# A minibinder against a Sphingomonadaceae plasmid stabilization protein

The surface covered by the binder comprised two helical stretches of the target, the loop joining them and a second loop nearby, with hydrophobic side chains lying among polar and charged ones. The target was a plasmid stabilization protein from Sphingomonadaceae, possibly a single domain of it, and the binder was a helical protein of 76 residues.

Target sequence: MRSLRISARAQAQLRKISAYIARESGHRGLADAFRRRLVQKGRRLASFPGTLGTARTDLGPDIRSTPVANYILIFRYTADTVDVLAVLHASCDTIAHFEAG

Starting binder sequence: SNKSIKELIKELFDIVNKGKKISEDIVDAYFMAFLSNLGKFTKSQIEKLKDLIKKKRPELYEKHKDIINEVLKKVS

Computed backbone of the complex, before any changes:
Amino acid sequence: MRSLRISARAQAQLRKISAYIARESGHRGLADAFRRRLVQKGRRLASFPGTLGTARTDLGPDIRSTPVANYILIFRYTADTVDVLAVLHASCDTIAHFEAG
Amino acid sequence: SNKSIKELIKELFDIVNKGKKISEDIVDAYFMAFLSNLGKFTKSQIEKLKDLIKKKRPELYEKHKDIINEVLKKVS
Repeated sequence: MRSLRISARAQAQLRKISAYIARESGHRGLADAFRRRLVQKGRRLASFPGTLGTARTDLGPDIRSTPVANYILIFRYTADTVDVLAVLHASCDTIAHFEAG
Repeated sequence: SNKSIKELIKELFDIVNKGKKISEDIVDAYFMAFLSNLGKFTKSQIEKLKDLIKKKRPELYEKHKDIINEVLKKVS
């Protein structure tokens, strides 16, 4: 079982997503639940004994992606971790946004 | 700002019933909140909400049916 790590960039993206949900819904509780669901997806990736998600060699070696709602977790496996590298909206140009950050 | 889960269910019901604009992300957020608070509402409340969504916004139901059904399965 691997540990979950969330990069500073992905943490900032999660905060922005949470702020968007809070503003658009008017409810901090909905924003908190949404953020927890995104993080819980990362925890499931880390607890699974194999590999999950879609290989993204276009983004780099060992990079994978998986959808959650209208967002995409960009992550990688190491021997001991799942590293969440970015959390991007599915409508984004993933290569451009991943490389810009 | 701190609405109960029952109030949030009613709020989403009213949004759908009145035909108000709502994004898929916000609908997901409502159902994720319901899934995180299973002891604070009844199956009947979610069934009524599901039936309304299915009737008035079938495209929204099809998009979200998996999380809706997960809430219904676990709320009993």

All structures and outcomes here came from a structure prediction model, and none was tested experimentally. Each design was made from, and compared with, the parent sequence, meaning the best one found up to that point. Mutations always refer to the binder.

## The target's loops

Design 1 carried E11Y in helix 1 and scored below the parent sequence. Binder Glu11 had hydrogen-bonded to target His27 and rested against it. With tyrosine, the model could not place the binder reliably, suggesting that a bulky ring was a poor substitute for the carboxylate.

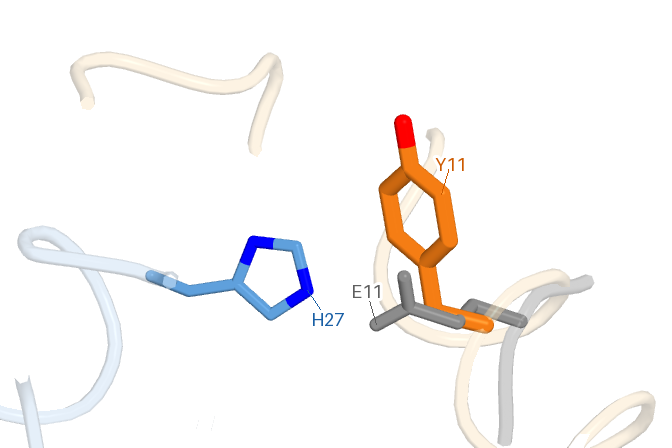
E11Y beside target His27, with the old side chain in gray, the new one in orange and the target in blue. The close-ups each come from a single predicted structure, whose polar contacts are dashed; the discussion ignores those that don't recur across predictions.

Design 2 introduced K63T in helix 4, a predicted loss. Binder Lys63 had formed a hydrogen bond with target Asn70. The variant's binding position was uncertain, but threonine was probably too short to span that gap.

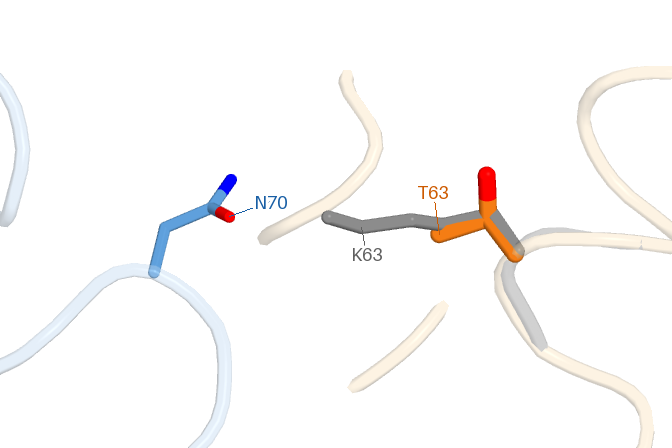
K63T near target Asn70, with the variant laid onto the parent's pose.

## Helix 2 and the contacts flanking it

Design 3 combined I26W and M32W in helix 2 and came out far behind in the prediction. Binder Ile26 had nestled against target Ile21, Glu24 and Ser25, while binder Met32 lay along target Arg37. No dependable complex emerged. Either tryptophan could have crowded the interface.

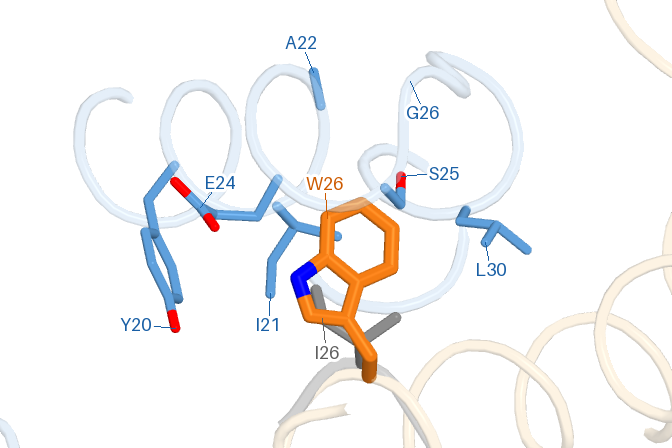
I26W among target Ile21, Glu24, Ser25 and their neighbors, overlaid on the parent's pose.

Design 4, with I26L and L35P, was less likely to bind, by the model, and its placement was again unclear. Leucine changed the branching of a side chain fitted against target Ile21. Binder Leu35 had made no consistent target contact, but proline lacks a backbone amide hydrogen and may have disrupted helix 2. The two effects could not be separated.

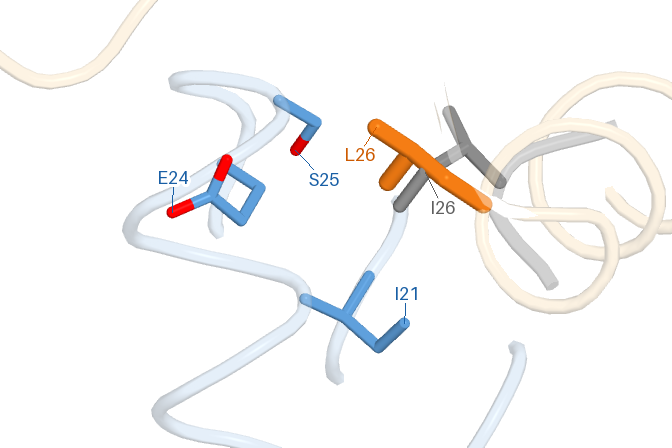
I26L beside target Ile21, Glu24 and Ser25.

Design 5 paired K3R in the N-terminal loop with L8I in helix 1 and scored about level with the parent sequence. Both original residues had leaned on target His27. Arginine kept that contact, whereas isoleucine only grazed His27 and target Leu30. Helix 2 gained contacts with target Ala69 but lost the bond from binder Glu24 to target Asn70, among other shifts that apparently balanced out. The mutations were not retained.

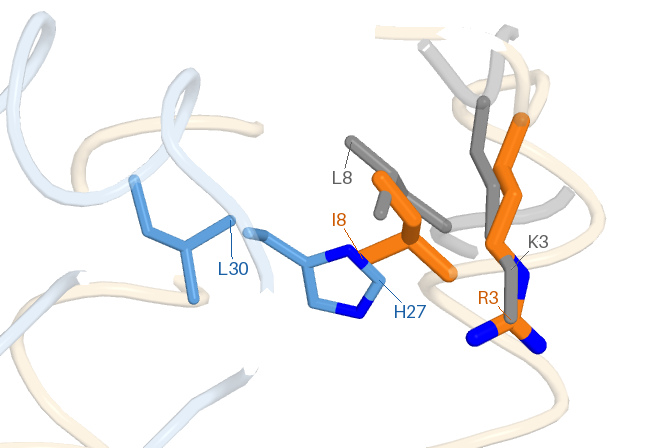
L8I and K3R near target His27 and Leu30.

In design 6, E11Q and Y30S gave a large predicted loss, with no trustworthy binding position. Glutamine removed the charge facing target His27, and serine removed the binder ring that had covered target Leu30. Either the altered polar pairing or the lost hydrophobic cover could have been responsible.

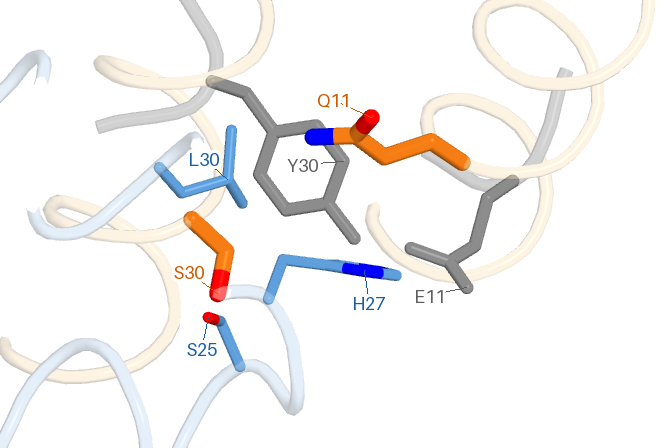
Y30S and E11Q near target Ser25, His27 and Leu30, overlaid on the parent's pose.

Design 7 placed S36E in helix 2 and came out far ahead in the prediction. Binder Ser36 had hardly reached target Arg36. The longer, negatively charged glutamate formed a salt bridge with that arginine and lay against target Ala33, so its reach and charge probably both helped. Binder Asp25 also gained a hydrogen bond to target Tyr20. This design became the parent sequence.

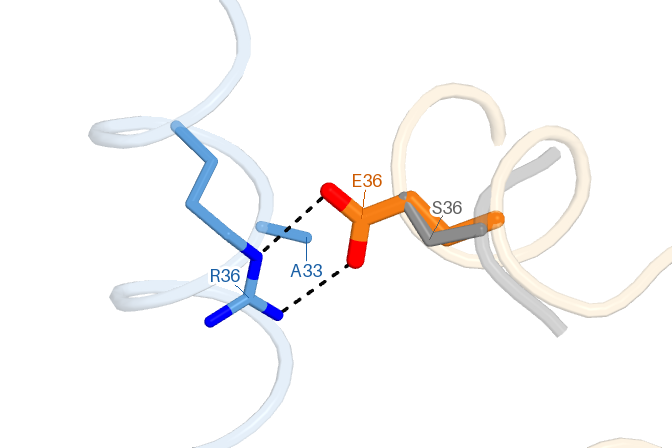
S36E beside target Ala33 and Arg36.

## The surface around target Tyr20 and Asn70

Design 8 carried E24L, near the start of helix 2, and scored far below the parent sequence. Binder Glu24 had hydrogen-bonded to target Asn70, which the nonpolar leucine merely brushed. The bond between binder Asp25 and target Tyr20 also disappeared, so the effect seemed to extend beyond the mutated residue.

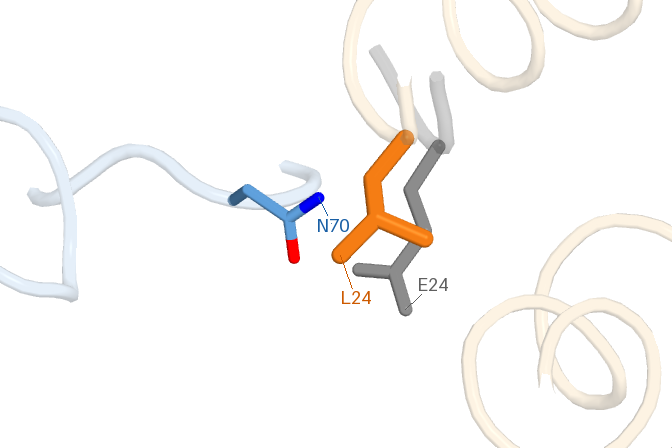
E24L next to target Asn70.

Design 9, combining S23T and D25G, was much less likely to bind, by the model. Binder Asp25 had hydrogen-bonded to target Tyr20, Asn70 and His89, whereas glycine made only a glancing contact with target Tyr71. Binder Glu24 also lost its bond to Asn70. Thr23, in the binder loop before helix 2, bonded to Tyr20 where serine had scarcely touched it, and binder Asp28 bonded to Asn70. These gains apparently could not offset an emptied site and a more flexible backbone, although neither mutation was tested alone.

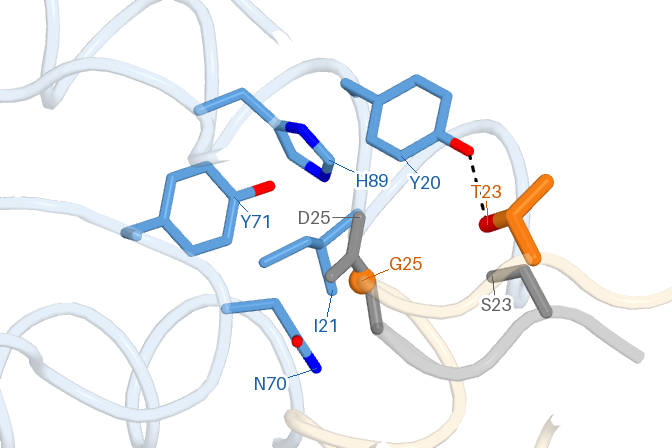
D25G and S23T near target Tyr20, Asn70, Tyr71 and His89.

With N17A and D28L, design 10 showed a predicted loss. Binder position 17, in helix 1, had no lasting target contact in either form. In helix 2, Asp28 had skimmed target Phe34, Ala69 and Asn70, and leucine settled more firmly against the first two. Binder Asp25, however, lost its bond to target Tyr20. Added hydrophobic contact thus did not ensure a better prediction.

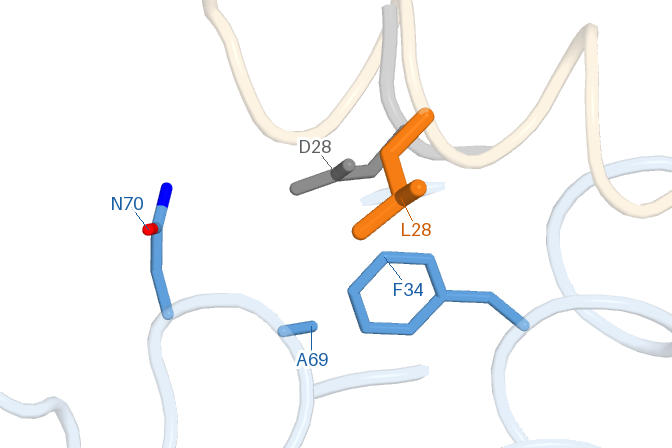
D28L beside target Phe34, Ala69 and Asn70.

Design 11 carried D25T alone and left the prediction essentially unchanged. Threonine gave up the aspartate's hydrogen bonds but bonded to target Tyr71 and fitted against Tyr20, Ile21 and Tyr71. Binder Ser23 now bonded to target Tyr20, and binder Asp28 to the backbone of target Asn70, while binder Glu24 lost its bond. The rearranged network seemed to serve equally well, so a charge was not essential at position 25. The parent sequence kept aspartate.

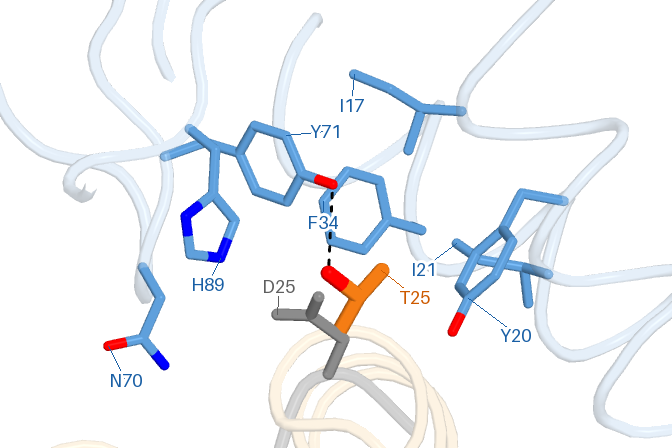
D25T among target Tyr20, Ile21, Asn70, Tyr71 and His89.

Design 12 joined D25L with E36L and came out behind in the prediction. Binder Leu25 lay against target Tyr20, Tyr71 and His89 without hydrogen bonding, and its neighbors rearranged much as in design 11. Binder Leu36 still touched target Ala33 and Arg36 but could not form a salt bridge. Nonpolar contact apparently failed to replace polar pairing at one or both sites.

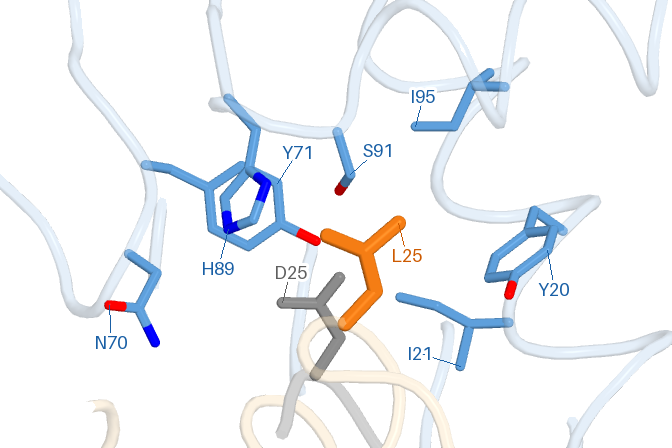
D25L among target Tyr20, Asn70, Tyr71 and His89.

## Target His27 and the helix that follows it

Design 13, S1E, scored below the parent sequence. The binder's N-terminal serine had hydrogen-bonded to target His27, but glutamate made no sustained contact. A small hydroxyl side chain seemed to suit this approach to the histidine better.

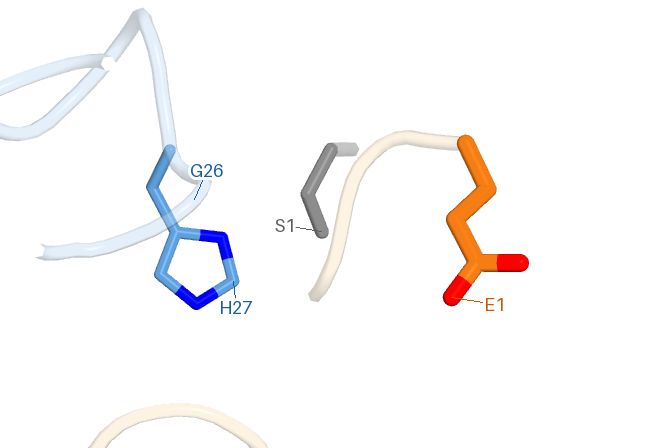
S1E near target Gly26 and His27.

Design 14 combined A33H and H64A for a predicted gain. Binder Ala33, in helix 2, had made only slight contact with target Leu30 and Ala33. Histidine spread across both and across target Gly29, hydrogen-bonding to the glycine's backbone, which has no side chain to shield it. Binder Met32 also gained contact with target Ala33. Binder position 64, in helix 4, had no persistent target contact before or after. The contacts pointed to His33, but the gain belonged to the pair, and both mutations entered the parent sequence.

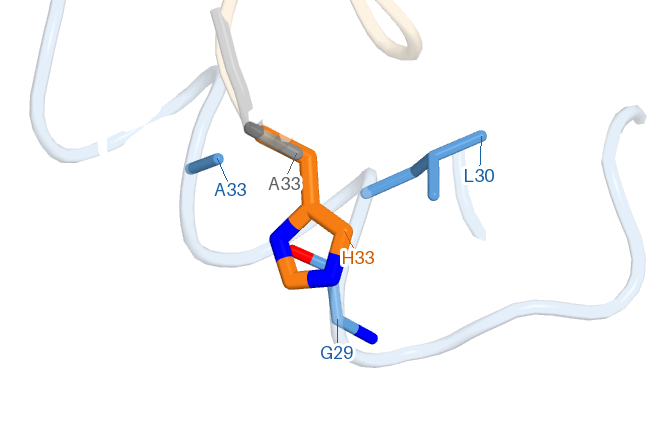
A33H against target Gly29, Leu30 and Ala33.

Design 15 introduced A29L in helix 2 and was far less likely to bind, by the model. Binder Ala29 had sat directly against target Leu30. With leucine, the model found no reliable arrangement, probably because the space admitted little more than a methyl group.

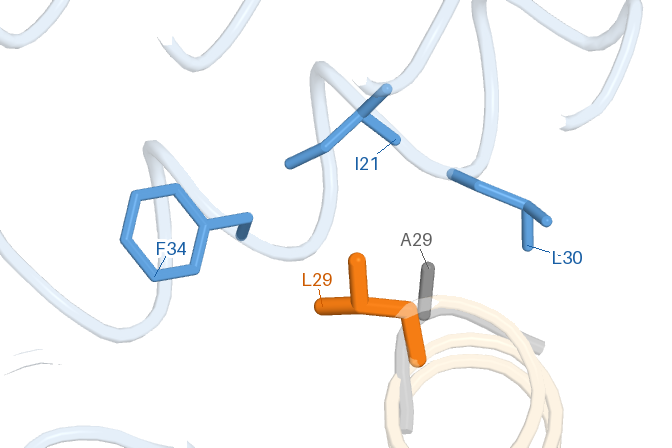
A29L near target Ile21, Leu30 and Phe34.

## Binder helix 1 and the start of helix 2

Design 16 repeated E24L in the current parent sequence and scored about the same as that parent. Leucine rested against target Asn70 in place of the glutamate's hydrogen bond, and binder Asp25 lost its own bond to Asn70 but kept the one to target Tyr20. The contacts did not fully explain the contrast with design 8, though the mutations added since may have steadied the interface. Glu24 was retained.

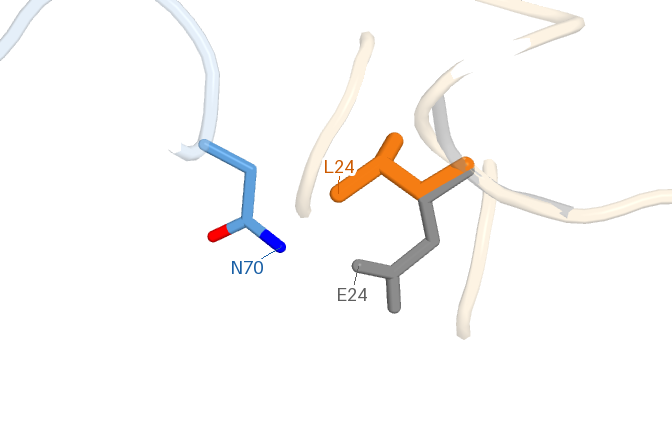
E24L against target Asn70.

Design 17 brought together E24H and I26Y, a large predicted loss that left the binding position unresolved. Histidine replaced a binder partner of target Asn70, and tyrosine put a ring where isoleucine had fitted against target Ile21, Glu24 and Ser25. Every design that replaced Ile26 had fallen behind, suggesting a shape-sensitive site, but each had also carried a second mutation.

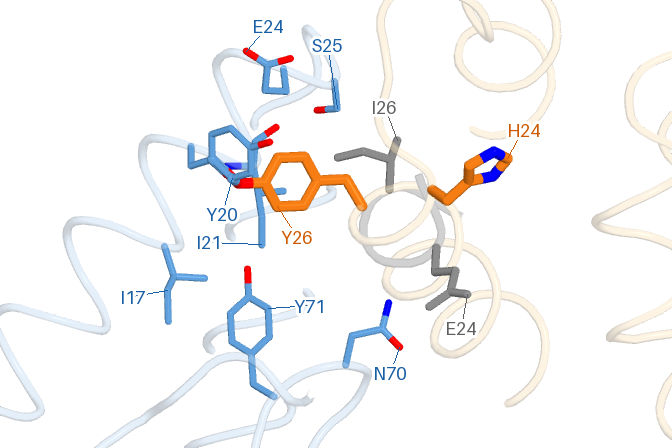
I26Y and E24H near target Ile21, Glu24, Ser25 and Asn70.

Design 18, with E11L, came out far behind in the prediction and could not be placed with confidence. Leucine could not reproduce the hydrogen bond to target His27. Together with the tyrosine and glutamine variants, this suggested a preference for a carboxylate at binder position 11.

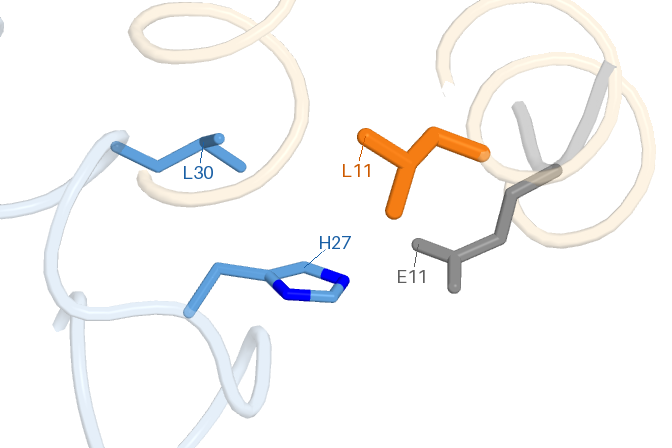
E11L near target His27 and Leu30, overlaid on the parent's pose.

Design 19 paired L8M with D25S and scored far below the parent sequence. Methionine kept the leucine's contact with target His27 and also reached target Leu30. Serine exchanged the aspartate's hydrogen bonds for one to target Tyr71, as threonine had, but did not rest against target Tyr20 or Ile21. Binder Asp28 bonded to the backbone of target Asn70, while binder Glu24 and His33 lost their hydrogen bonds. Serine may have filled its site too poorly, although methionine could also have shifted the binder.

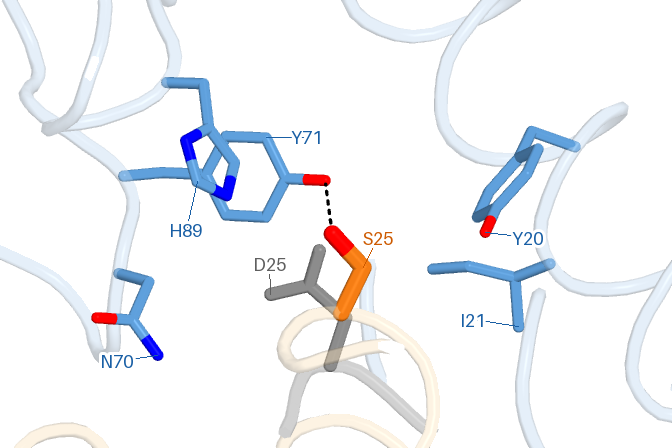
D25S among target Tyr20, Ile21, Asn70, Tyr71 and His89.

## What the target wants from a binder

The best sequence overall was design 14, which carried S36E, A33H and H64A. It scored far above the starting binder, and its modelled interface was confident.

Final binder sequence: SNKSIKELIKELFDIVNKGKKISEDIVDAYFMHFLENLGKFTKSQIEKLKDLIKKKRPELYEKAKDIINEVLKKVS

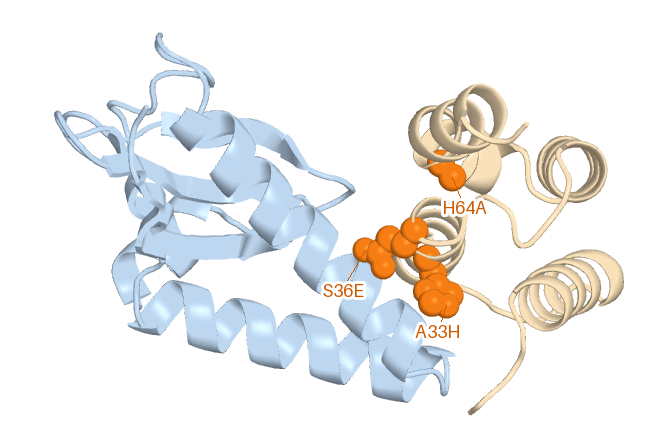
The final complex, with the target in pale blue, the binder in pale orange and the side chains that differ from the start as orange spheres.

The predictions favored an interface carried mainly by binder helix 2. Its nonpolar center consisted of Ile26 against target Ile21, a small Ala29 and an aromatic Tyr30 against target Leu30, and Met32 along target Ala33, Phe34 and Arg37. Further along, they favored an acidic residue at binder position 36, long enough to reach target Arg36, and histidine at 33, tested only with H64A, against the backbone of target Gly29. In the final model, binder Glu70 also formed a salt bridge with target Arg37.

At target His27, the predictions favored binder Ser1 and Glu11 as hydrogen-bonding partners, with Leu8 alongside. Near target Tyr20 and Asn70, they favored aspartate or threonine at binder position 25, each able both to pack and to hydrogen-bond. Glutamate was the safer choice at 24, where leucine was tolerated in only one background, and lysine was preferred to threonine at 63.

The changes to avoid, by the model, were enlarging Ala29 and replacing Glu11 or Ser1. Paired mutations also cautioned against altering Ile26, shrinking residue 25 or 30, and putting proline into helix 2.